Engineer: How does this starting minibinder sit on its target, a bacterial GNAT family acetyltransferase?

Target: MTDLTIVKNDFCISTDKTKLDIDTIYTFLAKEAYWCLNIPKDRVLVSIENSLCFGVYTGSRQIGFARIISDFSTIAYLGDVFIVKDYRGMGLSKWLMETIMNHPDLQGLRRWILLTGDAHQLYRQFGWKEIADPSLWMELHNKNAYTK

Starting design: NYAEEVVFLFHKMNFYYNKAKEYKAKGNTKKYKRFDRLEKKADKKFRRLSKKGDEVAVFTDSSIYERIEKELQ

Predicted complex (target, then binder):
Amino acid sequence: MTDLTIVKNDFCISTDKTKLDIDTIYTFLAKEAYWCLNIPKDRVLVSIENSLCFGVYTGSRQIGFARIISDFSTIAYLGDVFIVKDYRGMGLSKWLMETIMNHPDLQGLRRWILLTGDAHQLYRQFGWKEIADPSLWMELHNKNAYTK
Amino acid sequence: NYAEEVVFLFHKMNFYYNKAKEYKAKGNTKKYKRFDRLEKKADKKFRRLSKKGDEVAVFTDSSIYERIEKELQ
Repeated sequence: MTDLTIVKNDFCISTDKTKLDIDTIYTFLAKEAYWCLNIPKDRVLVSIENSLCFGVYTGSRQIGFARIISDFSTIAYLGDVFIVKDYRGMGLSKWLMETIMNHPDLQGLRRWILLTGDAHQLYRQFGWKEIADPSLWMELHNKNAYTK
Repeated sequence: NYAEEVVFLFHKMNFYYNKAKEYKAKGNTKKYKRFDRLEKKADKKFRRLSKKGDEVAVFTDSSIYERIEKELQ
């Protein structure tokens, strides 16, 4: 159980789940994240438990997050990426992506997958592209997973 | 070395922060204030050291928390 910590100036990135501010993550995902509005807190907790998680910190305050679902051998799904509003525009999202893409346990994978409505240019910097052949992809999407 | 000291300080301030939060929730004002003070002291030293240095990366395991707990005894 080895965790990465990277420090750059006053900012830190760490995979140590004991540092995660669950209330910050839950509040953002349930109230602000368009892709999972109204997600129940127990779902957030289970997702964190079963994923590789990156927290972004200034001091002890969590200001960002990313979550990876992966077998560490073939594929990875990147999701729930955010930087809190007051800390955007400082290069932290790019630094977070650099950290994720260089993580030694995530090398050599056949495919990385993400969904984004508004951050395409960030991910293109790291070689991500829109799906080349959508006819090879299928989804089963429950649009009402968290709605009443 | 510098990388290990900086990362240890980061772990230490976060550990004290979590302890302060725990004791505040329990209503233990004496221990809350003790750990709040310890956290602020570690944060100040961390910011002084990290401000002047290069980017560092360190891998750690749970033994780092045992080391922090020993410092408290």

Analyst: Its strand pairs with the target's Asp3, Thr5 and Val7, while its first two helices cover the neighboring surface. All structures and outcomes here are computed, not measured. Mutations are always the binder's, and the best design so far is the template.

Engineer: Trial 1 combines Arg47Thr, Glu55Ile and Phe59Arg. The originals contact target Asp10, Ile6/Lys8 and Thr2/Leu4/Pro104, respectively. Is the prediction stronger, weaker or unchanged?

Analyst: Much weaker. Arg59 gains a salt bridge to target Asp105, apparently too little to offset losing the Asp10 bridge and packing against Ile6 and Pro104.

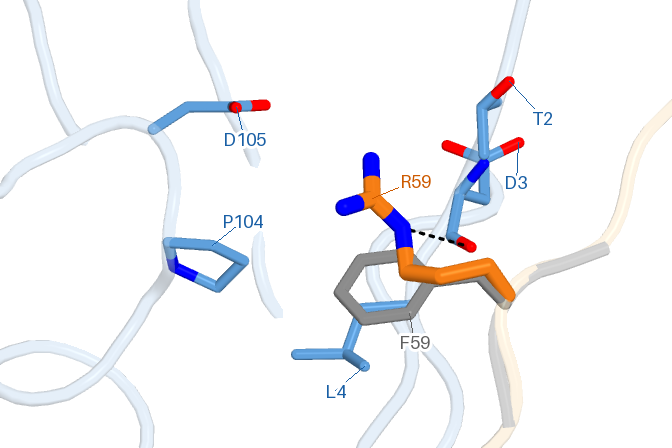
Phe59Arg near target Leu4, Pro104 and Asp105, with the old side chain gray, the new orange and target residues blue. Throughout, dashed lines are the polar contacts of just the one model drawn; the description keeps to bonds found in a majority of the models.

Engineer: Trial 2 pairs Phe46Tyr, where helix 2 meets target Val7 and Cys12, with the strand's Phe59Val. Up, down or flat?

Analyst: Predicted binding goes down. Tyr46 loses target Cys12, and valine seems too short to reach Leu4 and Pro104.

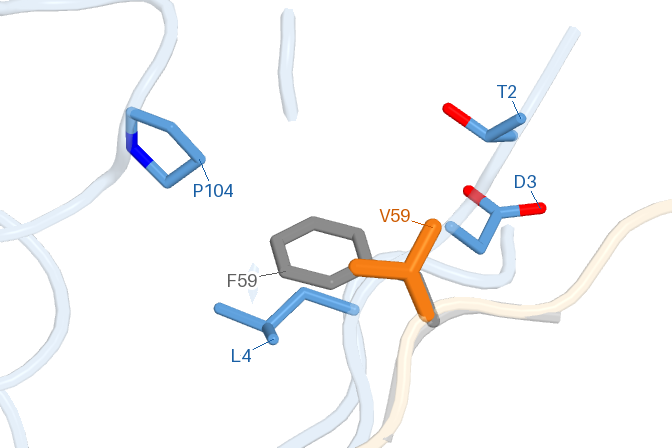
Phe59Val near target Thr2, Leu4 and Pro104.

Engineer: Trial 3 makes Val7Thr, Lys21His and Ala57Pro, at residues touching target Thr5, Asp21 (faintly) and Ile6. I can only afford improvements. Does it qualify?

Analyst: No, predicted binding plummets, with no reliable placement. Proline may disrupt the pairing strand, though its effect isn't isolated.

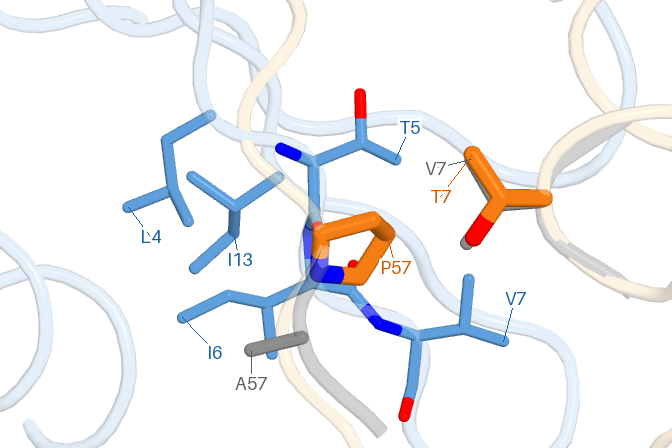
Ala57Pro and Val7Thr, overlaid on the template's pose, near target Thr5 and Ile6.

Engineer: Trial 4 is Phe10Trp with Tyr65Phe. Helix 1's Phe10 nestles among target Thr5, Cys12, Ser14, Lys19 and Tyr57; helix 3's Tyr65 hydrogen-bonds to Asp16, Thr18 and Lys19. Does this hurt?

Analyst: Yes, predicted binding suffers. Tryptophan keeps those neighbors and bonds to target Gly59's backbone, but Phe65 lacks the hydroxyl for its three partners, a plausible cost.

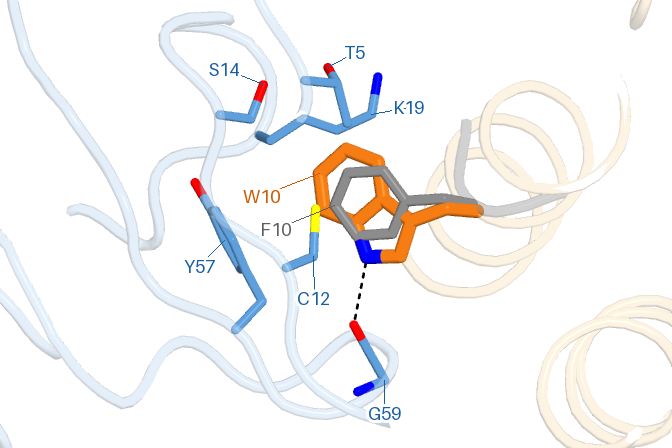
Phe10Trp among target Cys12, Lys19, Tyr57 and Gly59.

Engineer: Trial 5 changes both sites again, with Phe10Glu and Tyr65Pro, plus Met13Phe where methionine meets target Gly59 and Ser60. Is binding left intact?

Analyst: It is predicted to change greatly for the worse, with no trustworthy pose. Burying charge or putting proline in a helix could be responsible.

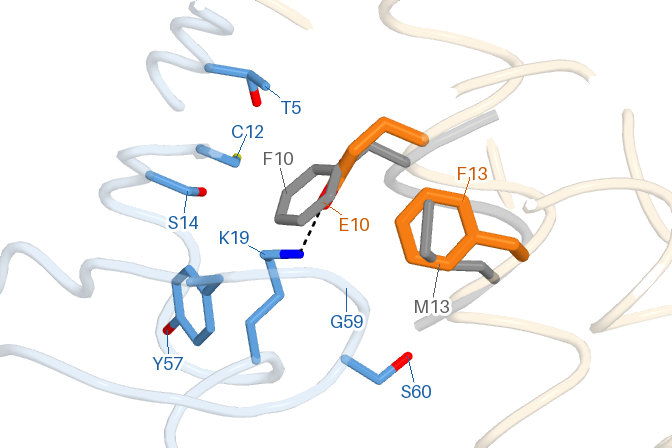
Phe10Glu and Met13Phe near target Cys12, Tyr57 and Ser60.

Engineer: Trial 6 combines Phe10Trp, Glu39Lys and Ala57Phe. Helix 2's Glu39 hydrogen-bonds to target Ser60, and Ala57 touches Ile6. Does it attach better?

Analyst: Less well, as modelled. Trp10 sits as before and Phe57 adds target Leu4, but Lys39 loses the Ser60 bond, which may outweigh that.

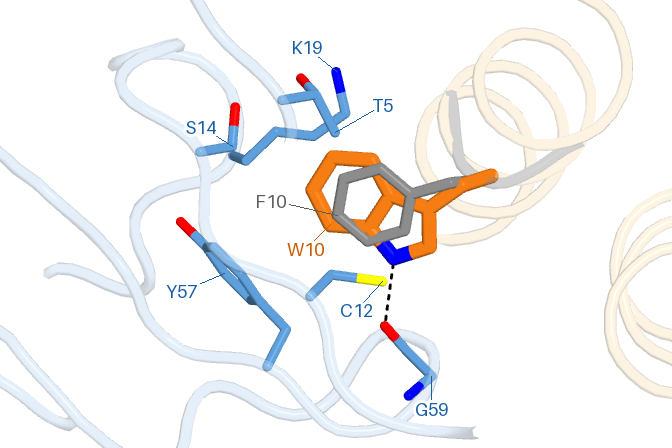
Phe10Trp beside target Thr5, Tyr57 and Gly59.

Engineer: Trial 7 shortens the residues contacting target Ser60 and Ile6/Lys8, through Glu39Asp and the loop's Glu55Ala. Stronger, weaker or unchanged?

Analyst: Predicted weaker. Aspartate keeps the charge but not the Ser60 bond, suggesting reach matters. Ala55 loses target Ile6, and binder Arg47's salt bridge also goes.

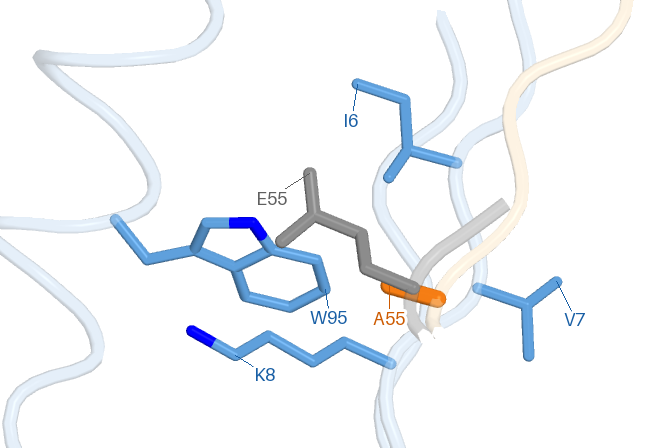
Glu55Ala near target Ile6 and Lys8.

Engineer: Trial 8 uses Glu39Lys and Phe46His, opposite target Ser60 and Val7/Cys12. Up, down or flat?

Analyst: Down, computationally. Both replacements only graze their partners, and binder Arg47 again loses its bridge. Histidine may be too polar for this patch.

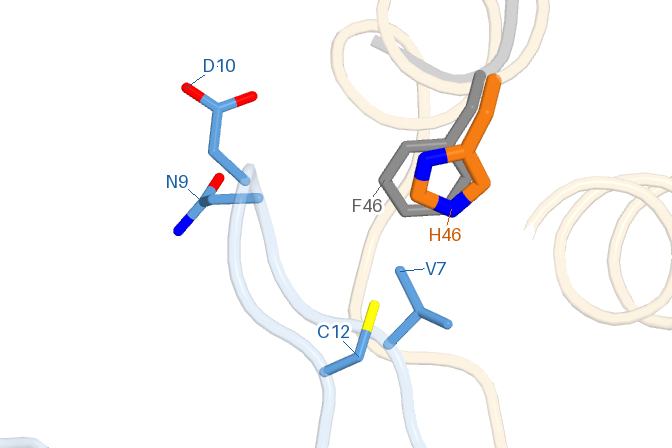
Phe46His near target Val7 and Cys12.

Engineer: Trial 9 makes Asn18Gln and Ser50Ala, where helices 1 and 2 hydrogen-bond to the backbone of target Thr18 and Asn9. Is it worth my budget?

Analyst: Yes, predicted binding rises, making this the template. Both bonds vanish, so contacts don't explain it. Perhaps the replacements help because both favor helices.

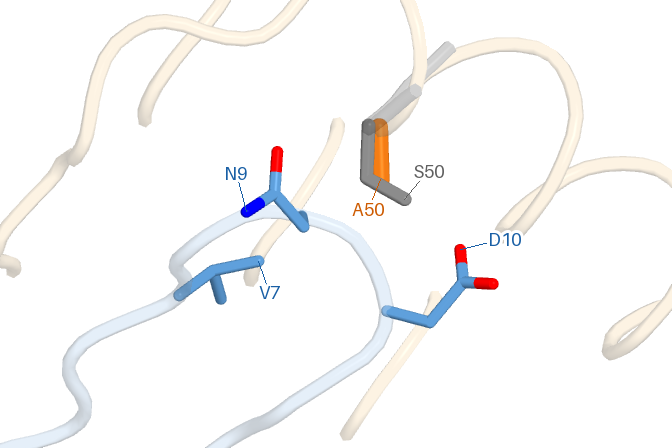
Ser50Ala near target Val7 and Asn9.

Engineer: Trial 10 puts Phe10Leu in the pocket by target Tyr57, and Lys21Tyr where lysine skims Asp21. Does it hurt?

Analyst: Yes, severely, in the prediction. Leu10 touches target Val7 and Cys12 but abandons Thr5, Lys19 and Tyr57, probably underfilling the pocket. Tyr21 makes little contact.

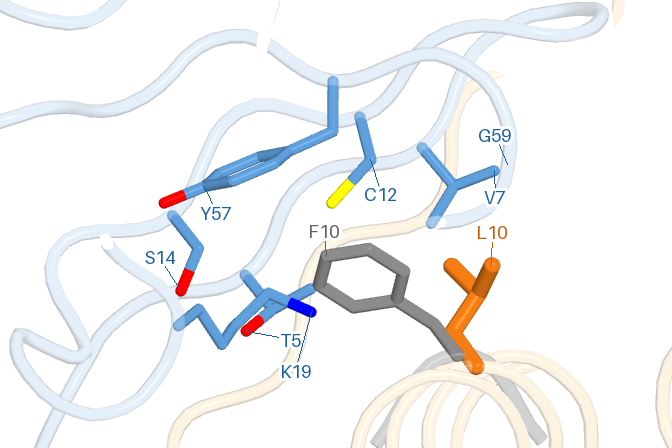
Phe10Leu among target Val7, Cys12, Lys19 and Tyr57.

Engineer: Trial 11 brings His11Asn and Asn14Ile, both at target Lys19, and Phe59Trp, over Leu4 and Pro104. Should I expect a change?

Analyst: A predicted change for the better, and all three join the template. Asn11 keeps the hydrogen bond to target Lys19, Ile14 adds Tyr57 and Ser60, and Trp59 spreads onto Thr2, Asp3 and His103. Broader packing probably helps. Binder Gln18 also bonds to target Thr18's backbone.

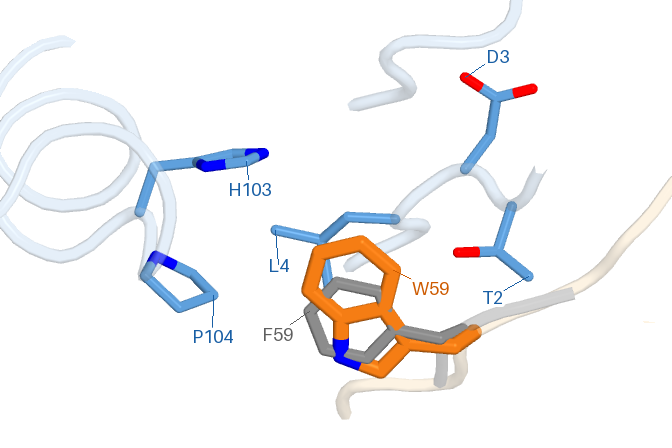
Phe59Trp against target Thr2, Leu4, His103 and Pro104.

Engineer: Trial 12 combines the pocket's Phe10Leu with Lys21Gln and Glu55Asp, at residues skimming target Asp21/Asp23 and contacting Ile6/Lys8. Does it attach better?

Analyst: No, predicted attachment weakens. Leu10 retains only target Cys12, Asp55 loses Ile6, and Gln21 has no lasting partner. Smaller side chains likely leave gaps.

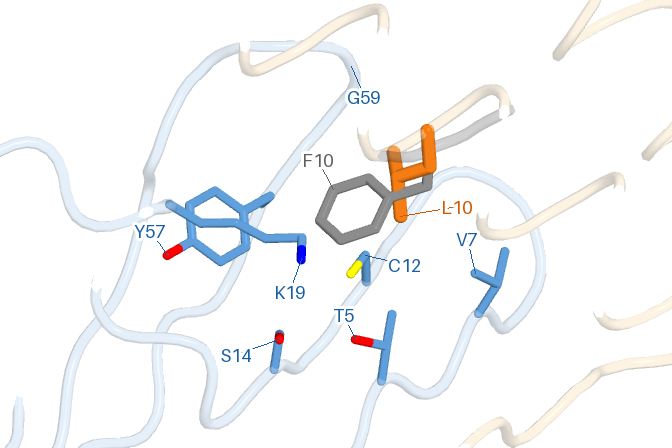
Phe10Leu near target Thr5, Cys12 and Tyr57.

Engineer: Trial 13 is Phe46Leu and Val56Ile. Phe46 covers target Val7, Asp10 and Cys12; Val56 packs and pairs backbones with Val7. Stronger, weaker or unchanged?

Analyst: Essentially unchanged in the prediction, so the template stays. Both side chains lose their packing, but the backbone pairing survives and binder Glu55 bridges to target Lys8. That packing may be dispensable, or compensated.

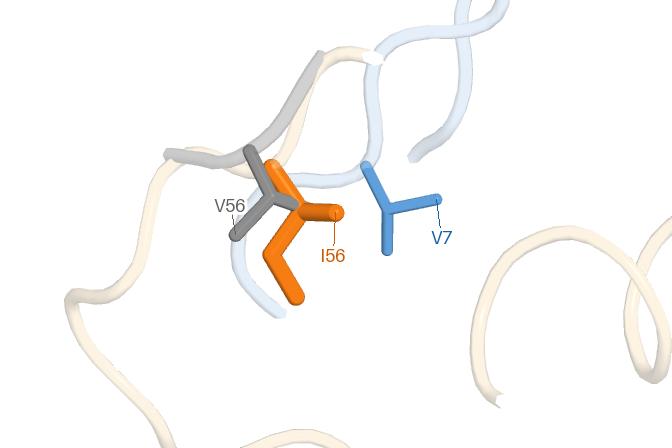
Val56Ile beside target Val7.

Engineer: Trial 14 makes Tyr17Phe and Glu39Ile, both at target Ser60, and Phe46Tyr, over Val7, Asp10 and Cys12. Up, down or flat?

Analyst: Predicted far down, without a dependable pose. Isoleucine cannot supply glutamate's hydrogen bond, but blame remains uncertain.

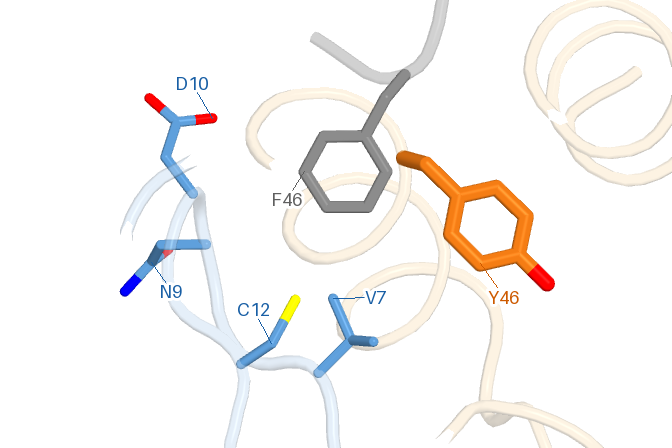
Phe46Tyr, overlaid on the template's pose, near target Val7, Asp10 and Cys12.

Engineer: Trial 15 combines Glu39Met, at the bond to target Ser60, with Ala57Tyr and Asp61Glu, where the originals brush Leu4 through Ile6 and Met1/Thr2. Does it qualify as an improvement?

Analyst: No, predicted binding falls sharply. Tyr57 of the binder gains packing on target Leu4 and Ile6, and Glu61 on Thr2. Met39 loses the Ser60 bond, a likely cost, though contacts hardly explain so large a drop.

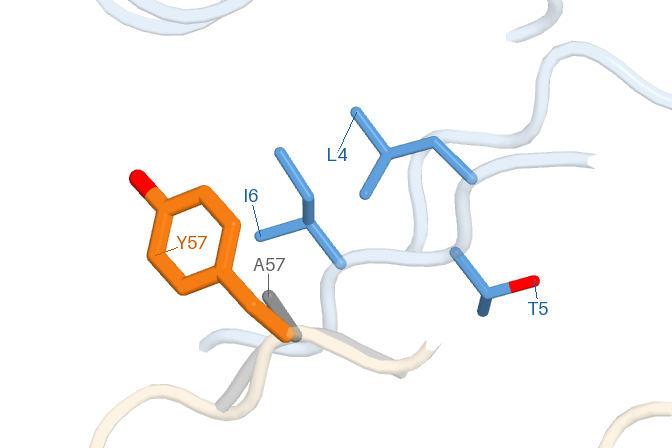
Ala57Tyr near target Leu4, Thr5 and Ile6.

Engineer: Trial 16 makes Gln18Asn, at the bond to target Thr18, and Trp59Arg, on the patch around Leu4 and Pro104. Does it hurt?

Analyst: Yes, predicted binding declines. Asn18 loses its bond. Arg59 bonds to target Thr2 and bridges to Asp105, seemingly a poor exchange for aromatic packing.

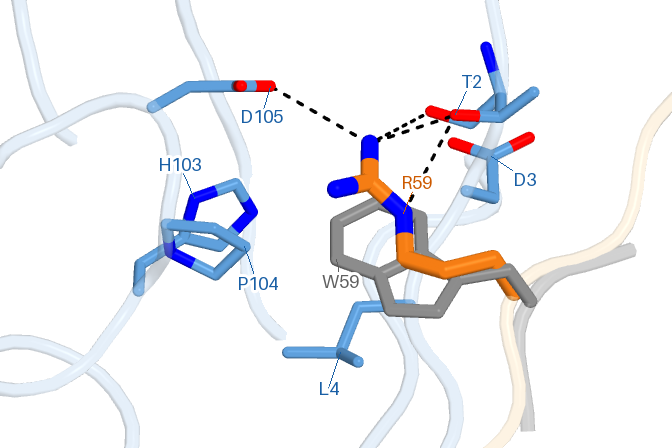
Trp59Arg near target Thr2, Pro104 and Asp105.

Engineer: Trial 17 pairs Met13Val, against target Gly59, with helix 2's Lys51Arg, where lysine grazes Asn9. Does binding change?

Analyst: It is predicted to improve, giving a new template. Val13 adds target Ser60, Arg51 joins Arg47 in bridging to target Asp10, and Arg47 bonds to Thr58. Better charge pairing plausibly contributes, though neither mutation is isolated.

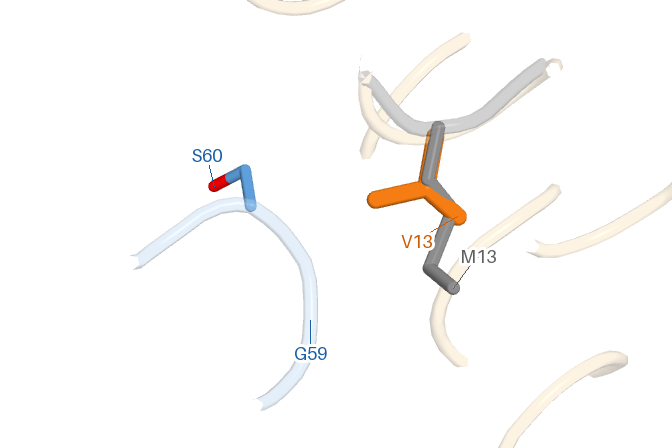
Met13Val beside target Gly59 and Ser60.

Engineer: Which design is best overall?

Analyst: That one, carrying His11Asn, Met13Val, Asn14Ile, Asn18Gln, Ser50Ala, Lys51Arg and Phe59Trp. It is predicted to bind far better than the start, with a confidently modelled interface.

Final design: NYAEEVVFLFNKVIFYYQKAKEYKAKGNTKKYKRFDRLEKKADKKFRRLARKGDEVAVWTDSSIYERIEKELQ

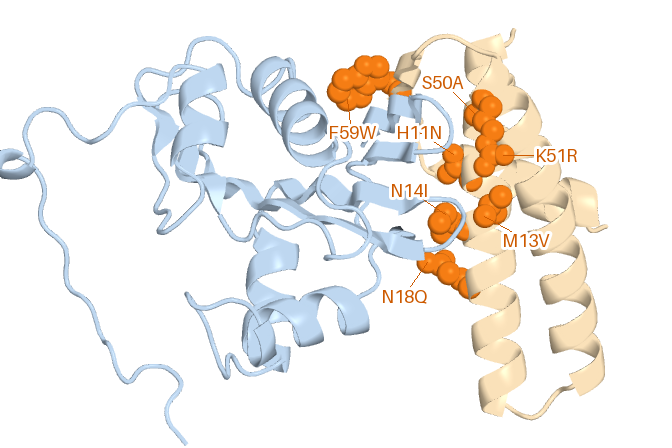
The final complex, with the target pale blue, the binder pale orange and mutated side chains as orange spheres.

Engineer: What does this target want?

Analyst: The predictions favor backbone pairing through binder positions 56, 58 and 60, phenylalanine at 10 for the pocket, and tryptophan at 59 over target Leu4 and Pro104. Branched hydrophobic residues at 13 and 14 pack near target Ser60. Among polar contacts, they favor Glu39 for target Ser60, Glu55 along Ile6 and Lys8, arginines at 47 and 51 for Asp10, and Asn11, Gln18 and Tyr65 around Thr18 and Lys19.

They disfavor shrinking or charging positions 10 and 59, replacing Glu39, polar rings at 46, bulk at 57, and proline in the strand or helix 3. Every trial changes several residues, so each preference remains an inference.